# Mutating a minibinder against a lactoylglutathione lyase family enzyme

The target was a catechol 2,3-dioxygenase-like lactoylglutathione lyase family enzyme from Amnibacterium.

Target sequence: MAVLSVAQPVEDQDRAIEFYRDVLGFEVVRDAALSGGARWVEVAPPGSPVSVALVDRNGPVPLGVRVGVPHIDLLHETLQRDEIDVDDAVIRTPSAPAMFTVRDPDGNTVVLVEVPGD

Starting minibinder: SPYEKEAIDAIKQYYPDPKEAENFARFWNKQVARVKKETGKKELSKKDIAEVVAEAQKEARKLGGPAAKKALRLLQLMYFIFAN

The predicted pose of the binder on its target:
């Protein structure tokens, strides 16, 4: 199990990129144009497997923590059995790995994404 | 389009109760129609589906309540699926 990314809300993505790059020495690891003028921006320290998503708080890219998990069905079943606030189903599509969401005690959402095990 | 079918399949998976799935699908299809009108397209690309998701998020936030919260969780996952 590993953290994949943490979303940081920002008001201006270009200004945020300048801070993370020029002040903290991060690299821009993704800056993808999306429909509707939205951008998917990620920065990370050199060599870091974990990124920070710089998210426009008024845009469609959600806040929260993304976590890669092996055996996602086992985790989902366990969390449901323990009455944790999780989605009713794991979503499986051809376009992405399997995923579901869970809420922490403060109502924050964690996105769980299936990754290969060892 | 295959992406429009993929989105409907994700809805059906997320809502095991067929009545809930049907209610969300009606809401979703309204947003699909709006994006098709705005773009002039008959078939939506993967990126166009991400725009439908973004529009659906805006509309769901206006509604509030438990059903809207559940819808926003699905829309969050759909955004990760289709915006990449």
């Amino acid at each position: 199990m590993a953290v994949l990314s943490v979303a940081q809300p920002v008001e201006d993505q270009d200004r945020a990129i300048e801070f993370y790059r020029d002040v903290l020495g991060f690299e821009v690891v993704r800056d993808a144009a999306l429909s509707g003028g939205a951008r998917w921006v990620e920065v990370a320290p050199p060599g870091s497997p974990v990124s920070v998503a710089l998210v426009d708080r008024n845009g469609p890219v959600p806040l929260g923590v993304r976590v890669g998990v092996p055996h996602i069905d086992l985790l989902h079943e366990t969390l449901q059995r323990d009455e944790i606030d999780v989605d009713d189903a794991v979503i499986r599509t051809p376009s992405a790995p399997a995923m579901f969401t869970v809420r922490d005690p403060d109502g924050n959402t964690v996105v769980l994404v299936e990754v290969p095990g060892d | 389009s295959p992406y429009e079918k993929e989105a409907i399949d994700a809805i059906k998976q997320y809502y095991p109760d067929p009545k809930e799935a049907e209610n969300f699908a009606r809401f979703w299809n309204k947003q699909v129609a709006r994006v098709k009108k705005e773009t002039g397209k008959k078939e939506l690309s993967k990126k166009d589906i991400a725009e439908v998701v973004a529009e659906a998020q805006k509309e769901a936030r206006k509604l509030g309540g438990p059903a809207a919260k559940k819808a926003l969780r699905l829309l969050q996952l759909m955004y990760f699926i289709f915006a990449n």

Every structure and outcome described here was predicted by computation, and none was measured.

(1) The first candidate changed E to P at position 6, in the binder's first helix. E6 had hydrogen-bonded to target T93 and S95 and rested against target P94. The result was a large predicted loss, and the starting design remained the incumbent. No reliable binding pose emerged. Proline cannot make glutamate's side-chain hydrogen bonds and tends to disrupt helices, so either effect may have been responsible.

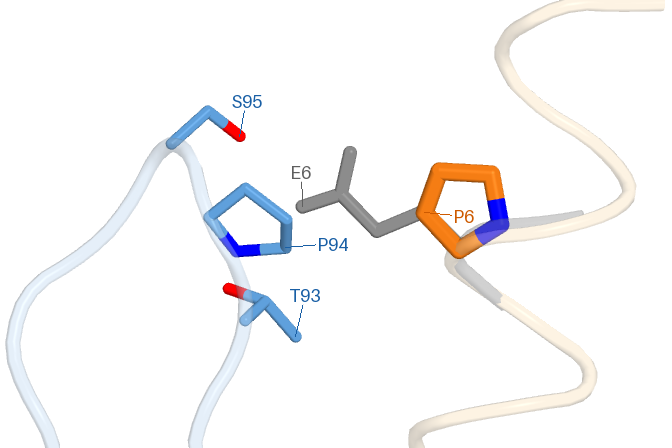
E to P at position 6 near target T93, P94 and S95, with the old side chain gray, the new one orange and target residues blue. Only one of the repeated predictions is pictured each time, with dashes for its possible hydrogen bonds; a bond that most other predictions lack is treated as absent in the text.

(2) Two mutations came together in helix 3: A to H at position 50 and Q to L at position 57. A50 had no consistent partner, while Q57 lay against target P60 and hydrogen-bonded to its backbone. The pair scored below the incumbent. H50 reached target L34 and S35, but L57 only grazed P60, and binder A83 and N84 lost their respective contacts with target W40 and R30. The binder may have shifted, though neither mutation could be blamed separately.

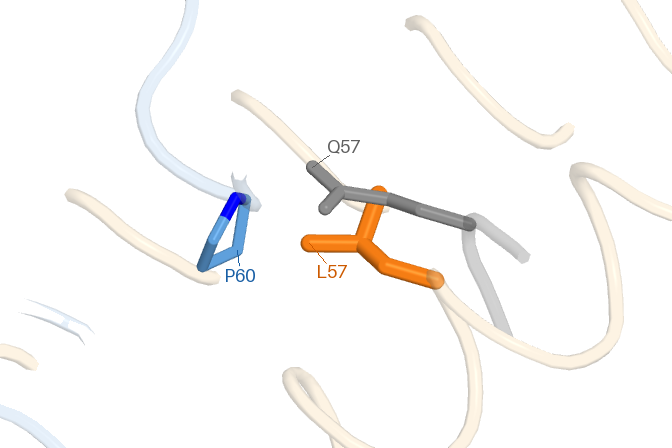
Q to L at position 57, beside target P60.

(3) In helix 4, R to A at position 73 removed an arginine that pressed against target R103, putting like charges close together. This was predicted to be severely harmful, and the binder could no longer be placed with confidence. Any relief from repulsion was apparently outweighed, perhaps because alanine was too small or too nonpolar for this charged patch.

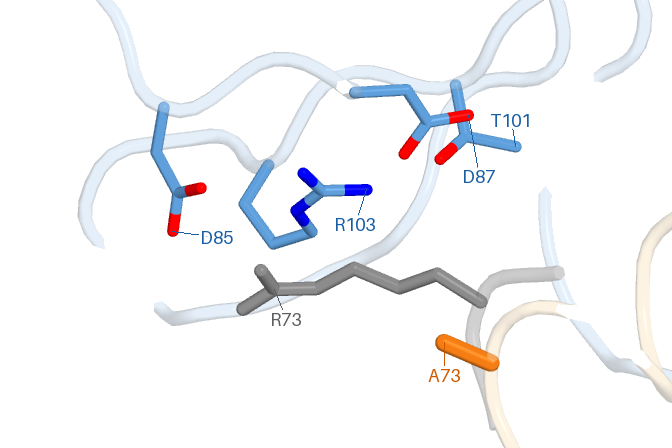
R to A at position 73, with target D85, D87, T101 and R103.

(4) This candidate combined E to R at position 6 with Q to E at position 76. E6 had held the target's T93–S95 loop, and Q76 had leaned on target P62. It scored far below the incumbent and had no dependable pose. Arginine probably could not replace glutamate as a hydrogen-bond acceptor, but the new negative charge at 76 may also have contributed.

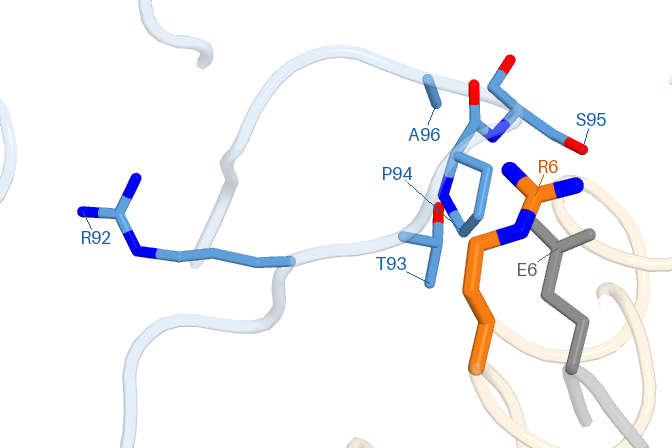
E to R at position 6, overlaid on the incumbent's pose beside target R92 through A96.

(5) Next came L to S at position 77, where the leucine nestled against target M99, F100 and T101. The candidate was inferior by the score. S77 kept only M99, and binder Y14 lost its hydrogen bond to target D87, although binder R73 gained a salt bridge to target D85. A small polar side chain likely covered this largely nonpolar patch too poorly.

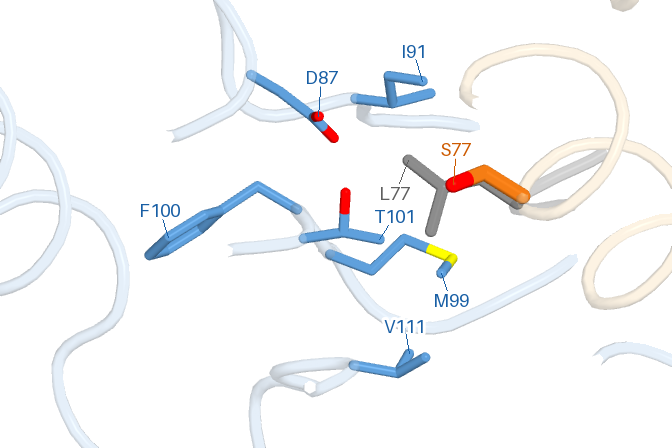
L to S at position 77, with target I91, M99, F100 and T101.

(6) R to I at position 61 was paired with I to Y at position 81. R61 had only brushed target G59, whereas I81 sat among target T93, A96 and M99. A large predicted loss followed, with no trustworthy placement of the binder. Tyrosine may have been too bulky for the isoleucine's niche, but its effect was not separated from the change at 61.

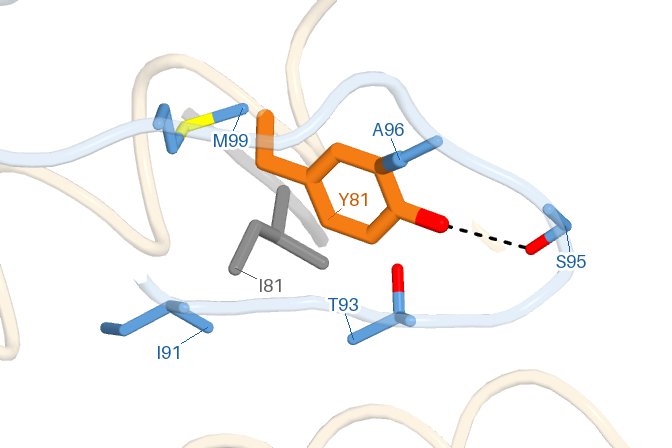
I to Y at position 81, among target T93, A96 and M99.

(7) E to Y at position 6 put an aromatic ring where glutamate had hydrogen-bonded to target T93 and S95. The mutation was predicted to be deleterious. Y6 touched only target P94, and the hydrogen bonds were gone. Binder Y79 and F80 also parted from target W40 and V111, respectively, while binder R73 gained a salt bridge to target D85. The loop's hydroxyls and backbone seemed better served by a carboxylate than by a ring.

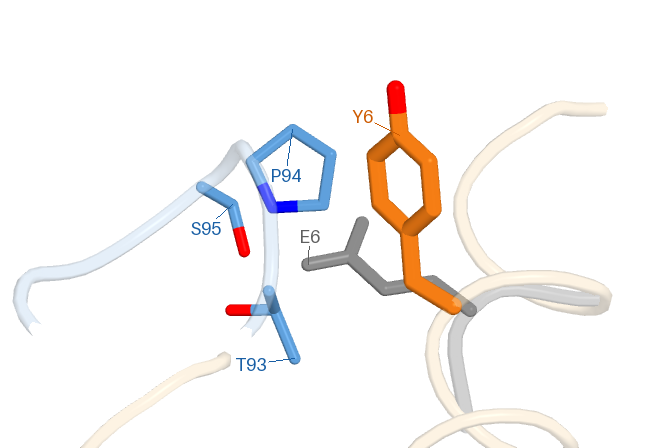
E to Y at position 6, next to target T93, P94 and S95.

(8) The next candidate carried Q to W at position 13 and F to R at position 80. Q13 had hydrogen-bonded to the backbone of target R92, and F80 had sat among target W40, P62, R66 and V111. It was far inferior by the score, and its pose was uncertain. Placing a positive charge in a mostly hydrophobic pocket beside R66 was a plausible cause, as was giving up the glutamine's hydrogen bond.

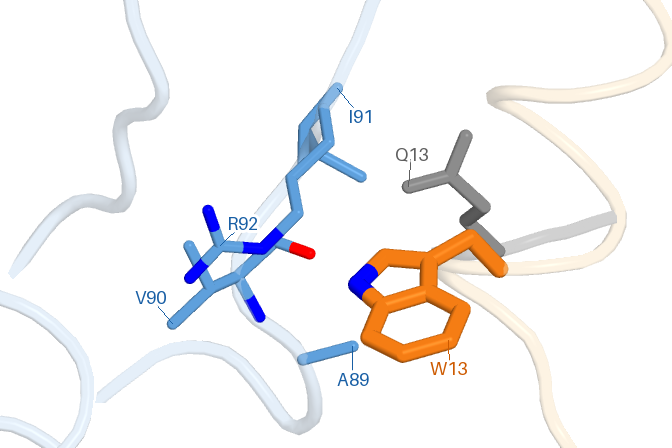
Q to W at position 13, overlaid on the incumbent's pose near target A89 through R92.

(9) A to P at position 50 and R to K at position 61 altered two peripheral residues: A50 had no lasting target contact, and R61 skimmed target G59. Together they were predicted to be harmful. P50 met target L34 and binder D48 gained a hydrogen bond to target S35, while K61 found no regular partner. These contacts did not explain the loss, though proline may have strained helix 3.

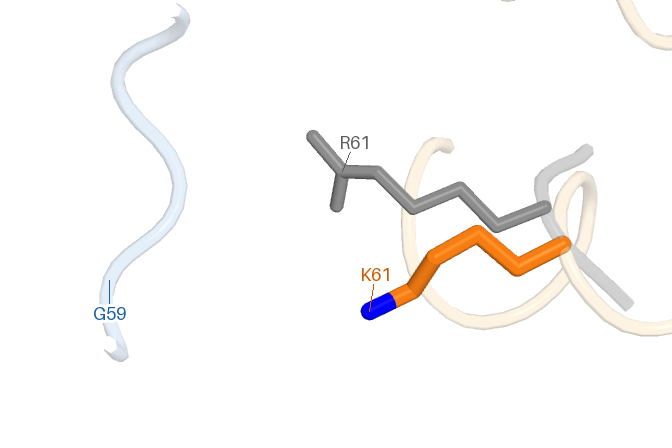
R to K at position 61, shown with target G59.

(10) Q to L at position 57 returned, now with R to Q at position 61. The old residues supplied a hydrogen bond to the backbone of target P60 and a glancing contact with target G59. This candidate scored below the incumbent. L57 rested on P60 without the hydrogen bond, Q61 made no persistent contact, and binder A83 left target W40. Leucine may have offered too little in return for that bond, but it was never tested alone.

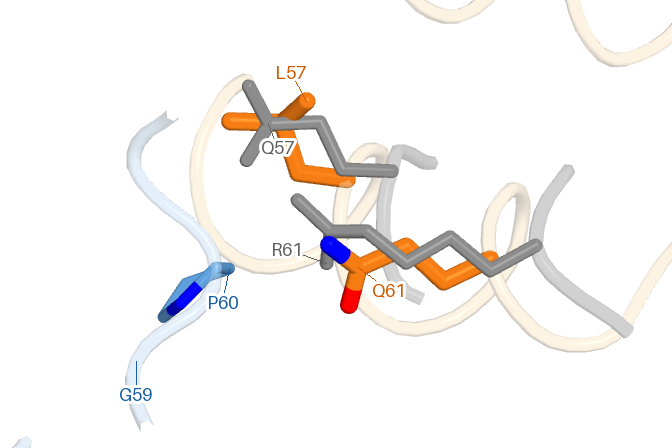
Q to L at position 57 and R to Q at position 61, with target G59 and P60.

(11) F to L at position 80 replaced the aromatic ring surrounded by target W40, P62, R66 and V111. This brought a predicted gain, and the candidate became the incumbent. L80 kept all those neighbors and added target M99. A smaller, branched side chain probably fitted the pocket better while preserving its hydrophobic character.

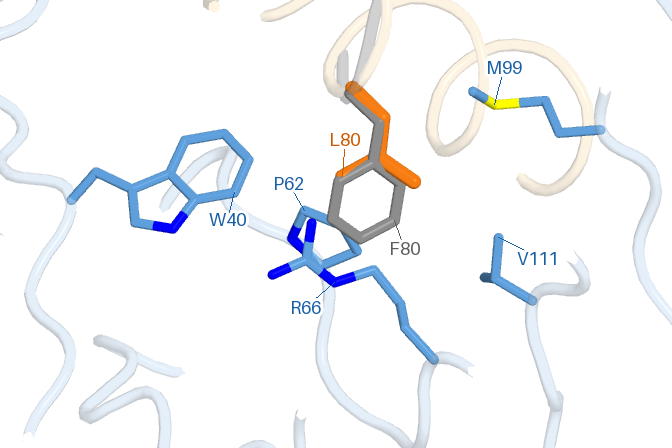
F to L at position 80, among target W40, P62, R66, M99 and V111.

(12) With L80 carried forward, E to Q at position 51 was combined with Y to F at position 79. E51 had touched target S35, and Y79 had lain against target L34, W40, P60 and V61. The pair was predicted to be neutral and was not adopted. Both new residues kept those contacts, and F79 added target P62. Neither the charge at 51 nor the hydroxyl at 79 appeared essential, although opposing effects could have cancelled.

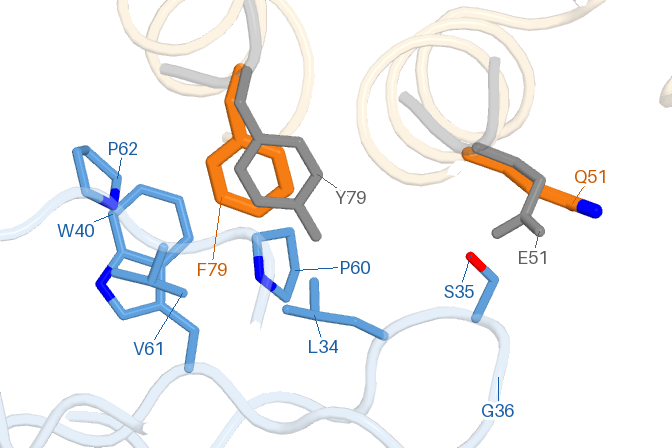
Y to F at position 79 and E to Q at position 51, with target L34, S35, W40 and P60 through P62.

(13) E to Q at position 51 was then paired with Q to R at position 76, changing residues that touched target S35 and P62, respectively. The outcome was a predicted loss. R76 stayed on P62, but Q51 scarcely reached S35. Binder E6 lost target T93 and binder L77 lost target F100, although binder K47 and A83 gained contacts with target S35 and L34. Since Q51 had seemed tolerable in the previous pair, arginine's bulk or charge was the likelier cause.

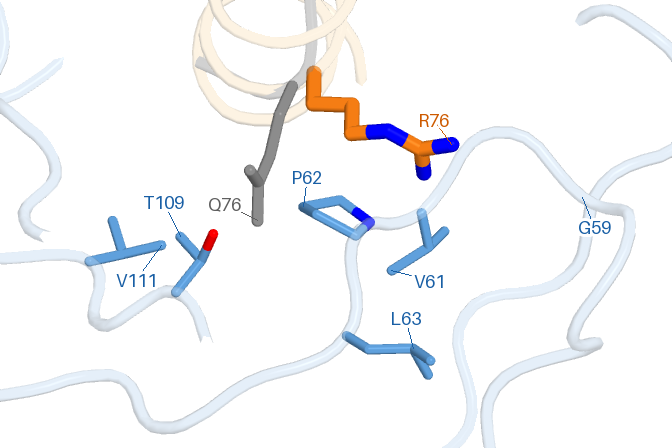
Q to R at position 76, near target V61, P62, L63 and V111.

(14) In helix 2, N to D at position 23 added a negative charge at a site with no stable target contact. The candidate was inferior by the score. D23 had no partner either. The backbone of binder K47 gained a hydrogen bond to target S35, but binder E6 lost its bond to target T93, and binder Y79 and L80 lost contact with target W40 and R66, respectively. Nothing local accounted for these changes.

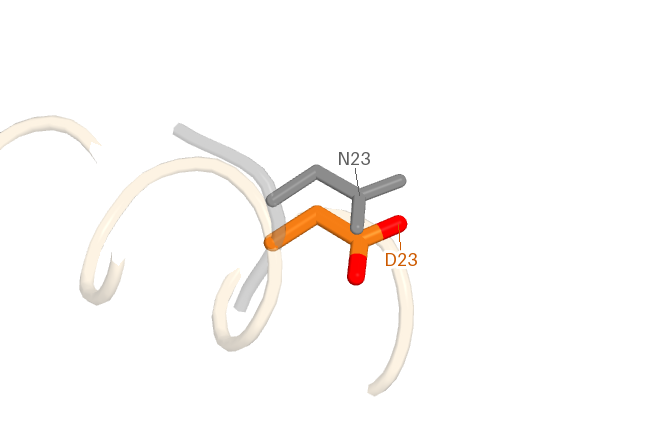
N to D at position 23, with no target residue near enough to draw.

(15) R to N at position 73 exchanged the positive side chain beside target R103 for a neutral amide. It was predicted to be harmless, scoring about level with the incumbent, which kept its place. N73 made only faint contact with target T101, R103 and T109. Set against the alanine result, this suggested that the positive charge was dispensable as long as a polar side chain of some size remained.

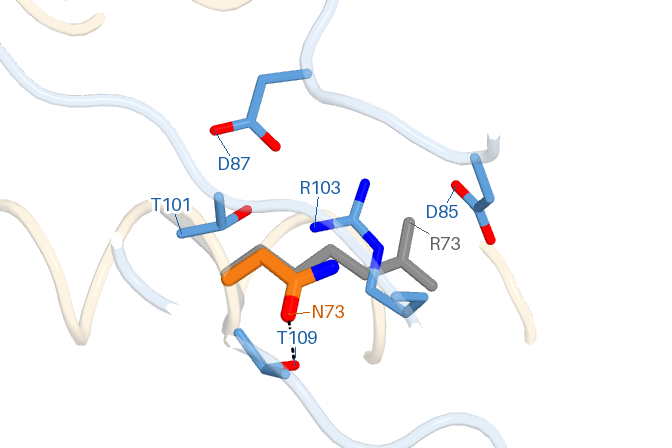
R to N at position 73, with target T101, R103 and T109.

(16) I to V at position 81 trimmed a carbon from the side chain lodged against target T93, A96 and M99. The mutation was predicted to be deleterious. V81 retained T93 and A96 but missed M99. Elsewhere, binder N84 slipped off target W40, binder E20 approached the like-charged target D88, and binder L77 picked up target I91. Valine was probably too short to fill the niche.

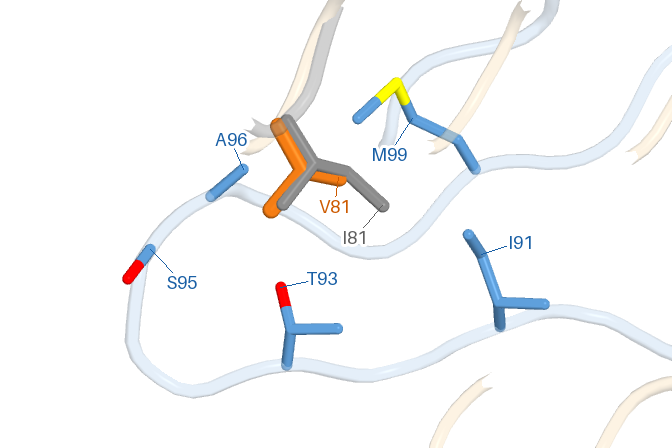
I to V at position 81, beside target I91, T93, A96 and M99.

(17) K to E at position 5 came with Q to Y at position 57. K5 had no regular contact with the target, while Q57 hydrogen-bonded to the backbone of target P60. The candidate was superior by the score and became the incumbent, carrying both mutations forward. E5 remained unengaged, and Y57 lay across target G59 and P60. New hydrogen bonds joined binder R61 to target N58 and the backbone of binder K47 to target S35, while binder A54, L77 and L80 lost target P60, F100 and R66, respectively. Aromatic rings pack well on proline and glycine, making Y57 a plausible source of the gain, but a contribution from E5 could not be excluded.

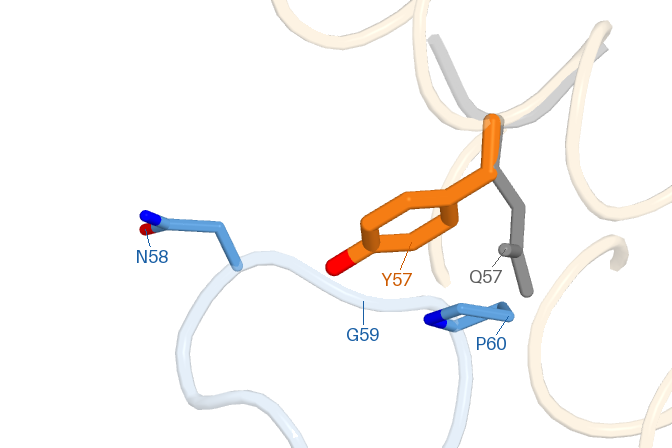
Q to Y at position 57, with target N58, G59 and P60.

(18) N to D at position 23 was tried again on the new incumbent, where N23 still lacked a consistent target partner. This time it was predicted to be neutral, and it was not kept. D23 stayed out of the interface, while binder E6 lost target T93 and binder L80 lost target W40. The contacts did not reveal why the mutation fared differently in this background.

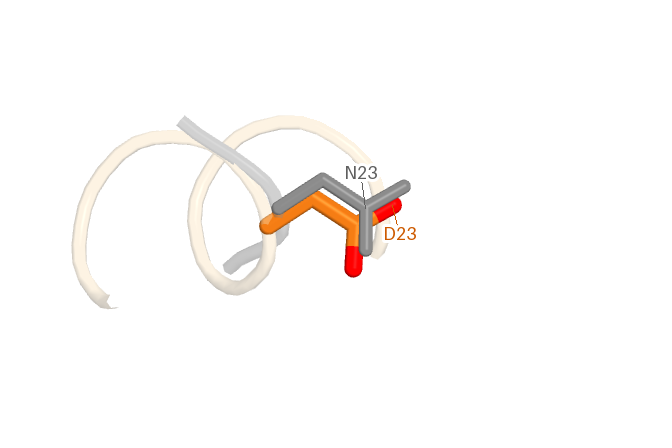
N to D at position 23, too far from the target for any of its residues to appear.

The best design overall was candidate 17, which differed from the start by K to E at position 5, Q to Y at position 57 and F to L at position 80. It scored far above the starting design, and its interface was predicted with confidence.

Final sequence: SPYEEEAIDAIKQYYPDPKEAENFARFWNKQVARVKKETGKKELSKKDIAEVVAEAYKEARKLGGPAAKKALRLLQLMYLIFAN

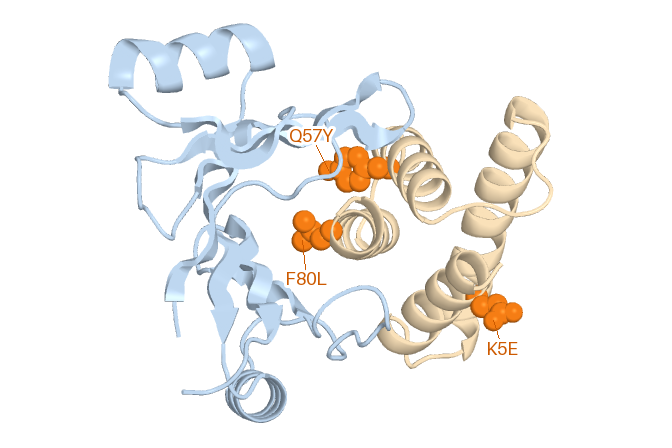
The final complex, with the target pale blue, the binder pale orange and the mutated side chains E5, Y57 and L80 as orange spheres.

For this target, the predictions favored a closely fitted hydrophobic face on binder helix 4. That meant leucine at 77 against target M99 and T101, an aromatic ring at 79 against target L34 and W40, leucine at 80 in the pocket by target W40 and V111, and isoleucine at 81 reaching target M99.

Around that core, they favored glutamate at binder position 6 for the target's T93–S95 loop and a polar residue, arginine or asparagine, at 73. Tyrosine at 57, tested only alongside E5, appeared to suit target G59 and P60. Binder Q13, Y14, K70 and N84 kept polar links to target R92, D87, D88 and R30, respectively, though none was tested individually.

The predictions disfavored proline or tyrosine at binder position 6, alanine at 73, serine at 77 and valine at 81. With less certainty, because they came in pairs, they also argued against arginine at 6 or 80, tryptophan at 13, histidine or proline at 50, leucine at 57, a charge at 76, tyrosine at 81 and replacing R61.